Client: The target is thioredoxin-dependent peroxiredoxin from Gammaproteobacteria: MINIGDKVENKTVLLTGNKQAHLHDFLDKYLVLYFYPKANTPGCTTESNDFNDLLENFQKLKVNILGASKDTLKRQENFKAKYGFRFDLIADEQEDLCHYFDVIKEKKNYGRTYLGIVRSTFLIDDKGILIHEWRNLRVKNHAQSVLDYISQI

The starting nanobody, numbered sequentially rather than by an antibody scheme, is: QVQLVESGGGLVQAGGSLRLSCAASGRTSSIGAVGWFRQAPGKEREIVGAIIWLTGRTYYADSVRGRVTISRDYAQNTVYLQMNSLKPEDTAVYYCAAATSTFFRLLFRPSFYDYWGQGTQVTVSS

Predicted starting complex, target first:
């Protein structure tokens, strides 16, 4: 389990565009890695659009944005293309990255329990150290709050 | 779908200057970065430099540092490569390429770029 202060493992990831890379390839001064339950659903779309709308502000602070879910590569590519995100999405279909960041939890829907991604965001510095996390978060104002946090440190 | 068209190539004498243009059309709102690459006969395609679309931040290969400048006209969806103090070794086909993301450690990899122009020939004579 990864904790704040730990060095994030340089995991291999599959990106939109069928590109394979290593997680540390995305480090600038900071990397914001956010997890969403399912591509092209209302909450996940709002969150991703919010990050995309603020992308220039993040880039001015030397911050890269990377989204992840357990959707297939094709679903992630369709999601990115539909909304025009200027950052890549990770297709973590085998859930390796999701389990590493411990974002899969028991959730309840209509009295039934199932395993699903809990909306989370991680801030990783240029040395690969996990320095902050937002877990079980609400979408409203989230991308702005991440930007505000980074602006104050 | 993004289309890229290079222009401005040609014959120039050593020590001269040349400005290349890369006009983007189609779904340009998806562009995150634009790279300039070159390929001399018998050699692999190599990076010249790249620009982050939203901020204008630029990166250059060591082989051309100090002699080239990349800029963009955001309103015209056009990227420029200004080359100065040209040498015969700069003779190549020059390509612009666009990526839909902006990760700086990947900007020098040709495989990172999703769209490519047809290229424009630059020939530097002694």
């Amino acid at each position: 389990m990864i904790n704040i202060g730990d060095k994030v493992e340089n995991k291999t990831v599959l990106l939109t565009g069928n590109k394979q890379a290593h997680l540390h390839d995305f480090l600038d001064k900071y990397l914001v890695l956010y997890f969403y339950p399912k591509a092209n659903t209302p909450g996940c779309t709002t969150e991703s659009n919010d990050f995309n709308d603020l992308l220039e502000n993040f880039q001015k602070l030397k911050v890269n944005i990377l989204g992840a879910s357990k959707d297939t590569l094709k679903r992630q590519e369709n999601f990115k293309a539909k909304y025009g995100f200027r950052f890549d999405l990770i297709a973590d279909e085998q859930e390796d990255l999701c389990h590493y960041f411990d974002v899969i939890k028991e959730k309840k829907n209509y009295g039934r329990t199932y395993l699903g991604i809990v909306r989370s965001t991680f801030l990783i510095d240029d040395k690969g150290i996990l320095i902050h996390e937002w877990r079980n978060l609400r979408v409203k104002n989230h991308a702005q709050s991440v930007l505000d946090y980074i602006s104050q440190i | 779908q993004v289309q890229l068209v290079e222009s401005g190539g040609g014959l120039v004498q050593a020590g001269g200057s040349l400005r290349l243009s890369c006009a983007a059309s189609g779904r340009t709102s998806s562009i995150g970065a634009v790279g300039w690459f070159r390929q001399a006969p018998g050699k692999e395609r190599e990076i010249v430099g790249a620009i982050i679309w939203l901020t204008g931040r630029t990166y250059y290969a060591d082989s051309v540092r100090g002699r080239v400048t990349i800029s963009r006209d955001y309103a015209q969806n056009t990227v420029y490569l200004q080359m100065n103090s040209l040498k015969p070794e700069d003779t190549a086909v020059y390509y612009c390429a666009a990526a839909t993301s902006t990760f700086f450690r990947l900007l020098f990899r040709p495989s990172f770029y999703d769209y490519w122009g047809q290229g424009t020939q630059v020939t530097v004579s002694s």

Consultant: Every structure and binding outcome here is a computed prediction, with no measurement behind it.

Client: With Phe112Trp, does the binder become less sticky toward the target?

Consultant: No, it is predicted to become stickier. In the binder's CDR3 loop, Phe112 rests against target Lys19 and hydrogen-bonds to it through its own backbone. Tryptophan keeps both contacts and also reaches target Ala21 and Phe26, so its larger ring probably buries more nonpolar surface. This variant becomes the baseline.

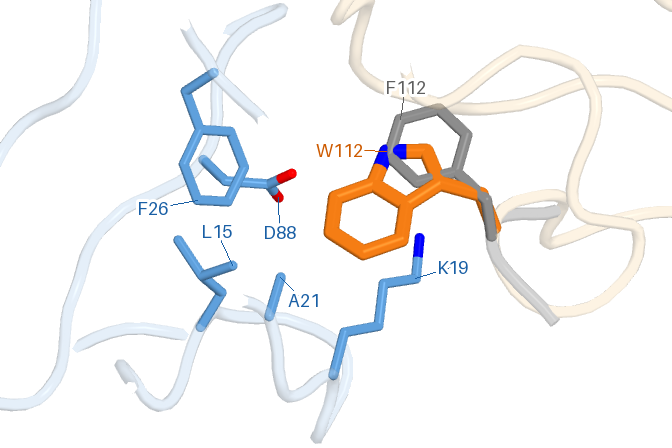
Phe112Trp near target Lys19, Ala21 and Phe26, with the old side chain gray, the new one orange and target residues blue. Only one of the repeated predictions is pictured each time, with dashes for its possible hydrogen bonds; the description keeps to bonds found in a majority of the models.

Client: If Arg109Met/Trp112Phe goes in, is the complex more or less stable?

Consultant: Less stable, by prediction. In CDR3, methionine forfeits arginine's salt bridge to target Asp25 and finds no lasting partner, while the smaller ring at 112 loses target Phe26. Either loss could matter. The baseline stays.

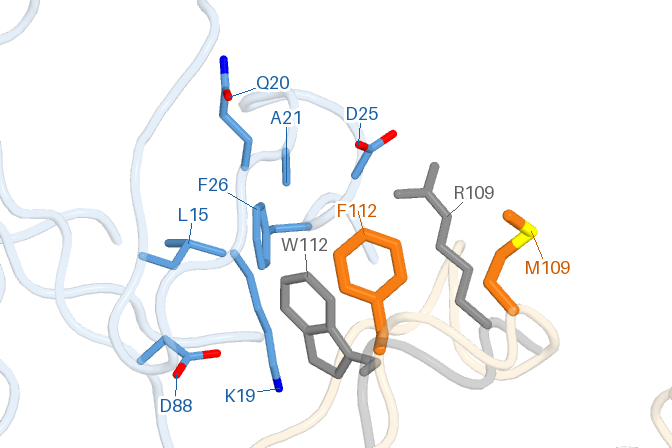
Arg109Met/Trp112Phe near target Lys19, Ala21, Asp25 and Phe26.

Client: Would Ile31Tyr/Arg57Tyr bind less well than the baseline?

Consultant: Yes, it is expected to bind far less well, and is dropped. In CDR1, position 31 goes from grazing target Arg86 to making a backbone hydrogen bond with it. In CDR2, Tyr57 still touches target Lys62 and adds Lys60, but cannot replace arginine's salt bridge to target Asp28. That lost charge pair is a plausible cause.

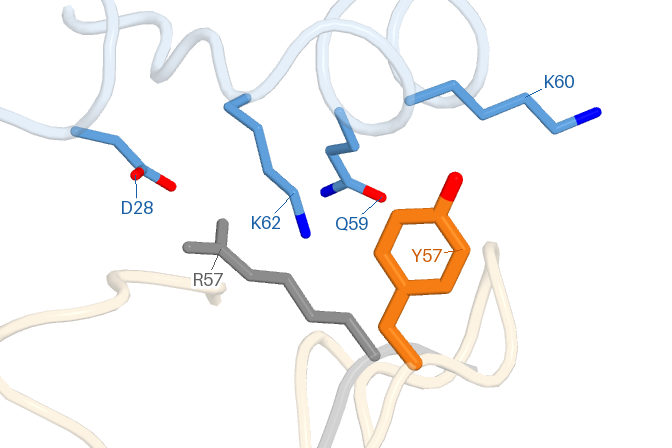
Arg57Tyr near target Asp28, Lys60 and Lys62.

Client: Which direction does affinity move with Thr55Ile/Trp112Phe?

Consultant: Downward in the predictions, so the baseline stands. In CDR2, isoleucine keeps threonine's contacts with target Gln59 and Lys60 and adds Glu56, but nearby binder Arg57 loses its bridge to target Asp28. Position 112 again gives up target Phe26, so isoleucine cannot be singled out.

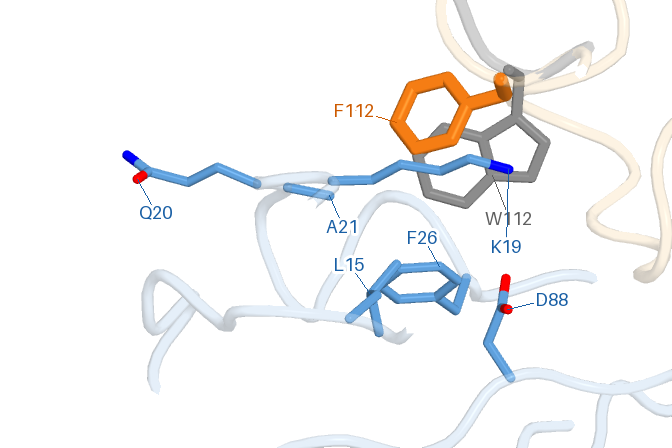
Trp112Phe near target Lys19, Ala21 and Phe26.

Client: Does Ser101Glu/Phe104Tyr reduce affinity?

Consultant: Yes, predicted affinity falls sharply, and neither edit is kept. In the baseline's CDR3, Ser101 lies against target Phe87 and hydrogen-bonds to Asp88, while binder Phe104 only brushes target Asp28 and Asn64. The variant cannot be placed reliably on the target, so repulsion between glutamate and Asp88 is only a guess.

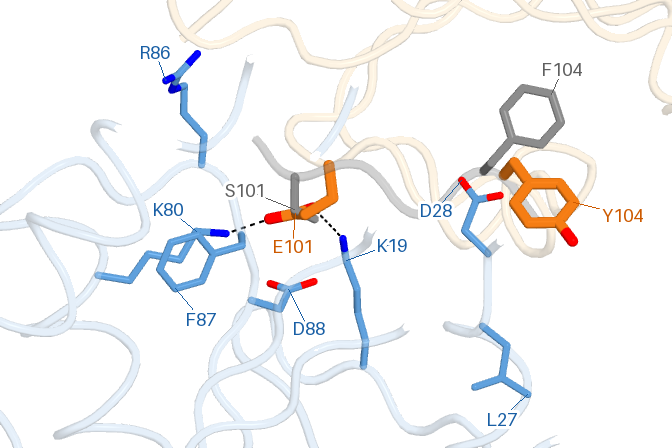
Ser101Glu/Phe104Tyr with target Asp28, Phe87 and Asp88.

Client: Is Ile31Leu/Leu106Lys likely to gain or lose affinity?

Consultant: It is predicted to lose a great deal, and is set aside. Binder Leu31 gains a backbone hydrogen bond to target Arg86. In CDR3, Leu106 sits against target Asp25 and Phe26; lysine forms a salt bridge with the former but leaves the latter. The charge pair may be poor compensation for nonpolar contact with that ring.

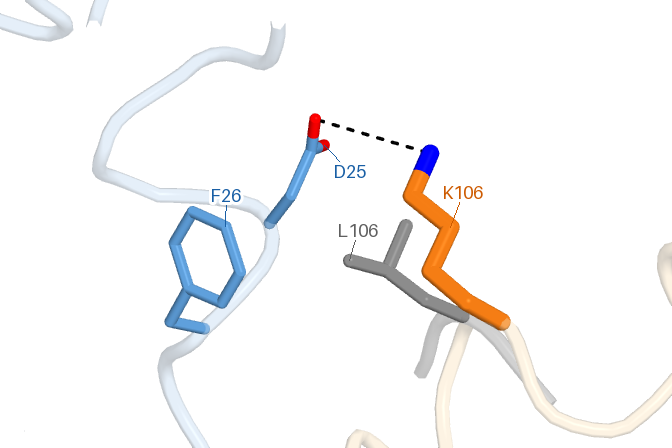
Leu106Lys near target Asp25 and Phe26.

Client: With Phe103Tyr/Phe108Ser, does the binder become less sticky?

Consultant: No, it is modelled as stickier. In CDR3, Phe103 nestles among target Phe26, Asn64, Leu66 and Asp88. Tyrosine keeps most of that packing and adds hydrogen bonds to the backbone of target Ile65 and Asp88. Binder position 108 has no stable contact either way, so the tyrosine hydroxyl is the likelier explanation, though it is not tested alone. Both edits join the baseline.

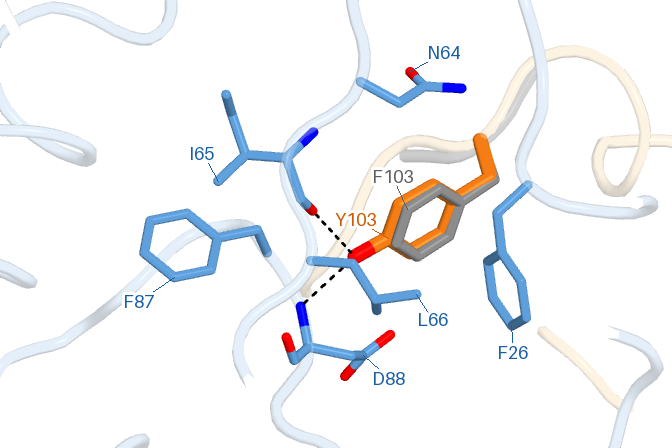
Phe103Tyr near target Phe26, Asn64, Ile65 and Asp88.

Client: Would Ser29Glu make the complex more or less stable?

Consultant: About equally stable, as computed. This CDR1 residue hydrogen-bonds to target Arg86 through its backbone, which glutamate can do just as serine does. No salt bridge appears, and the baseline keeps serine.

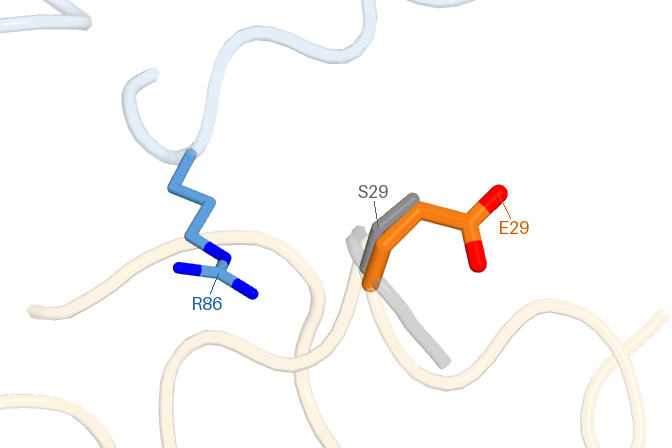
Ser29Glu near target Arg86.

Client: Would Thr102Gly/Ser111Gly bind less well than the baseline?

Consultant: No, it is predicted to bind better. Before and after, these CDR3 positions only skim the target, 102 at Gln59, Asn64 and Arg86, and 111 at Lys19. Their own contacts do not explain the gain. Glycine allows more backbone shapes and may let the loop settle, since binder Tyr103 now reaches target Phe87. Both edits are carried forward.

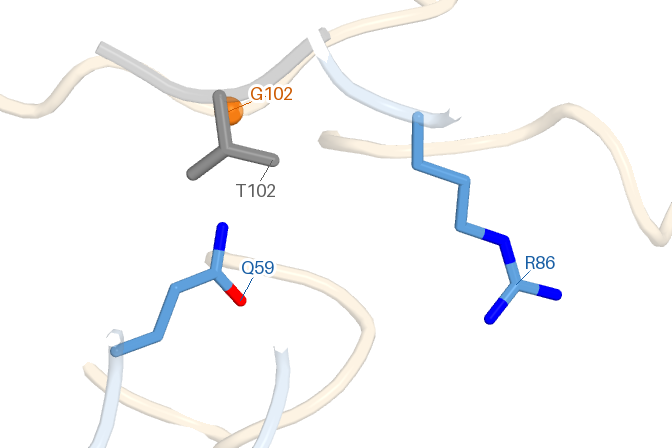
Thr102Gly near target Gln59 and Arg86.

Client: Which way does affinity move with Thr100Ile/Arg109Phe?

Consultant: Downward, by prediction. In CDR3, position 100 loses its backbone hydrogen bond to target Lys80, and phenylalanine at 109 loses the salt bridge to target Asp25. Neither hydrophobic replacement finds firm packing in return, which may explain the decline. The baseline is unchanged.

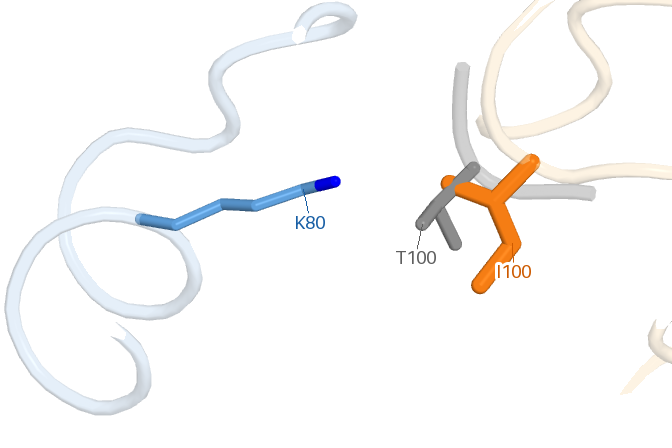
Thr100Ile near target Lys80.

Client: Does Ser30Trp/Tyr103Asn reduce affinity?

Consultant: No, predicted affinity seems steady. Binder Asn103 loses tyrosine's hydrogen bonds and retains only target Phe26. In CDR1, Ser30 hardly meets target Arg86, whereas tryptophan leans on target Ala81. That might offset the loss, but the contacts do not fully explain the tie. Neither edit is kept.

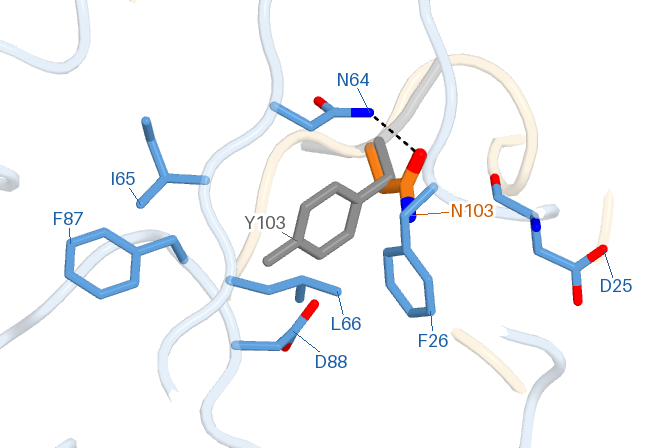
Tyr103Asn near target Phe26, Ile65, Phe87 and Asp88.

Client: Assess whether Leu54Tyr is likely to gain or lose affinity.

Consultant: It is expected to lose heavily, so leucine stays. In CDR2, Leu54 fits against target Leu55, Glu56 and Arg86. Tyrosine adds a hydrogen bond to Arg86 but loses Leu55, and the binder's CDR1 loses hydrogen bonds to target Ala81 and Arg86. The bulkier ring probably fits poorly and shifts the neighboring loops.

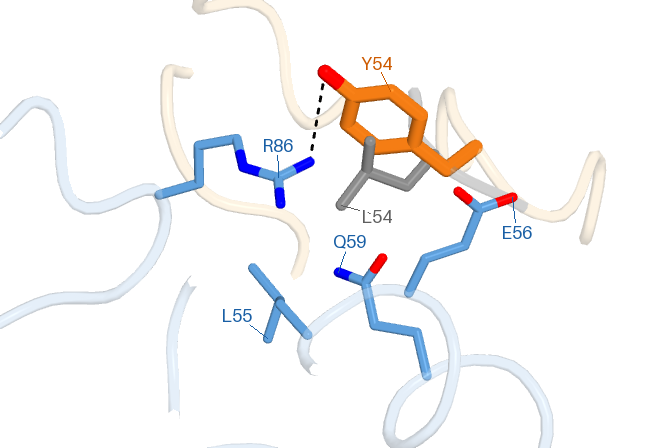
Leu54Tyr near target Leu55, Glu56 and Arg86.

Client: With Arg27Thr/Asp114Asn, does the binder become less sticky?

Consultant: No, about equally sticky in the predictions. In CDR1, threonine loses arginine's hydrogen bond to the backbone of target Ala81. In CDR3, asparagine turns the salt bridge with target Lys19 into a hydrogen bond. Neither charge appears essential, and the baseline stays.

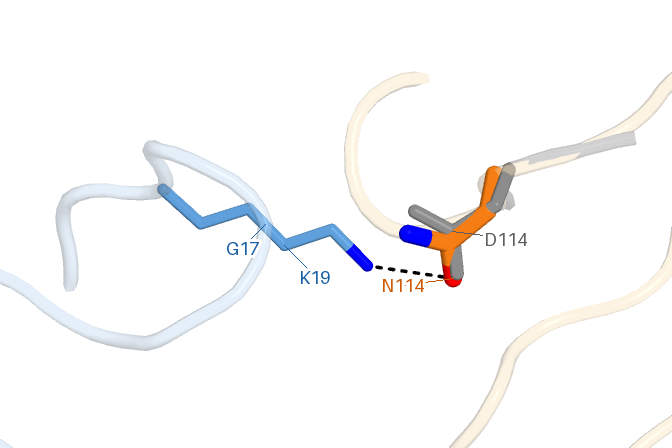
Asp114Asn near target Gly17 and Lys19.

Client: If Thr55Lys/Tyr103Asp goes in, is the complex more or less stable?

Consultant: Far less stable, as modelled, so it is dropped. Binder Lys55 loses target Gln59 and lies against target Lys60, a like charge. Binder Asp103 keeps only target Phe26 and brings negative charge toward target Asp88. Asparagine sheds the same contacts at 103 in a variant that holds steady, so mismatched charge at either site, or the absence of binder Trp30, may make the difference.

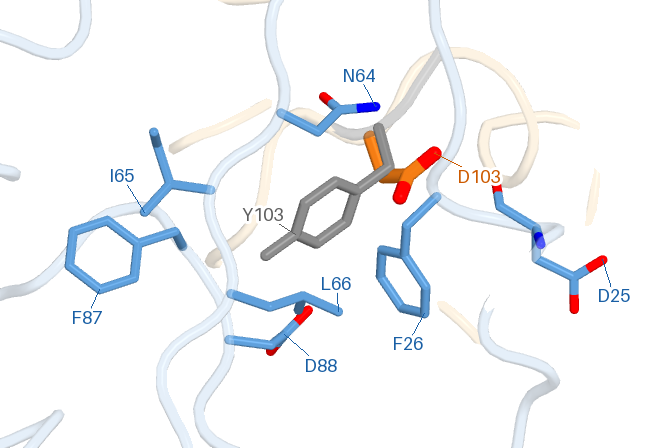
Tyr103Asp near target Phe26, Ile65, Phe87 and Asp88.

Client: Would Trp53Glu bind less well than the baseline?

Consultant: No, it is predicted to bind about as well. Either residue at this CDR2 position merely grazes target Arg86, which probably explains why so drastic a swap matters little. It is not adopted.

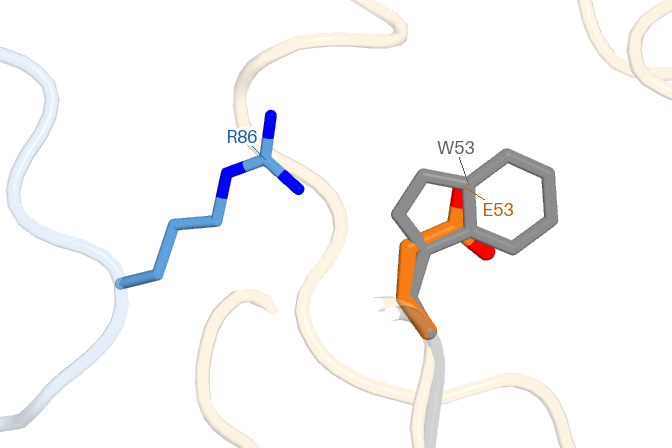
Trp53Glu near target Arg86.

Client: Which design is best overall?

Consultant: The one carrying Thr102Gly/Phe103Tyr/Phe108Ser/Ser111Gly/Phe112Trp, predicted to bind far better than the start: QVQLVESGGGLVQAGGSLRLSCAASGRTSSIGAVGWFRQAPGKEREIVGAIIWLTGRTYYADSVRGRVTISRDYAQNTVYLQMNSLKPEDTAVYYCAAATSGYFRLLSRPGWYDYWGQGTQVTVSS

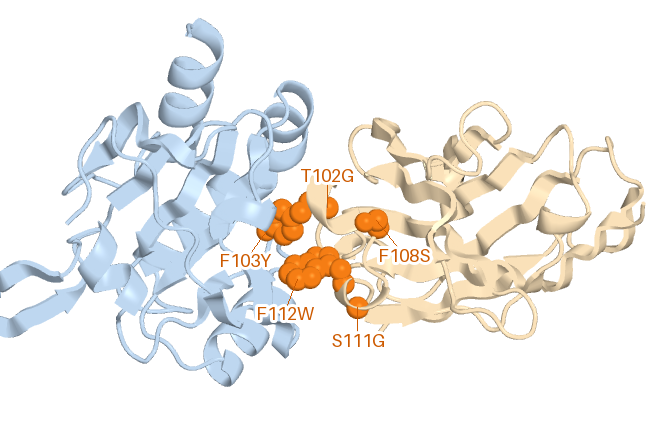
The final complex, with the target pale blue, the binder pale orange and side chains that differ from the start as orange spheres.

Client: What does this target want from a binder?

Consultant: The predictions favor a CDR3 that surrounds target Phe26 with tryptophan at 112, leucine at 106 and tyrosine at 103. That tyrosine also bonds to the target's backbone, although asparagine is tolerated alongside binder Trp30. Glycines at 102 and 111 are favored as a pair. The favored design also keeps leucine at 54, small polar residues at 55, 100 and 101, and arginines at 57 and 109 facing target Asp28 and Asp25. Binder positions 27, 29, 53 and 114 tolerate the edits tried.

The predictions argue against tyrosine at 54 and the smaller ring at 112. Less certainly, because those edits come in pairs, they argue against removing either bridging arginine or placing lysine at 55 or 106, glutamate at 101 or aspartate at 103.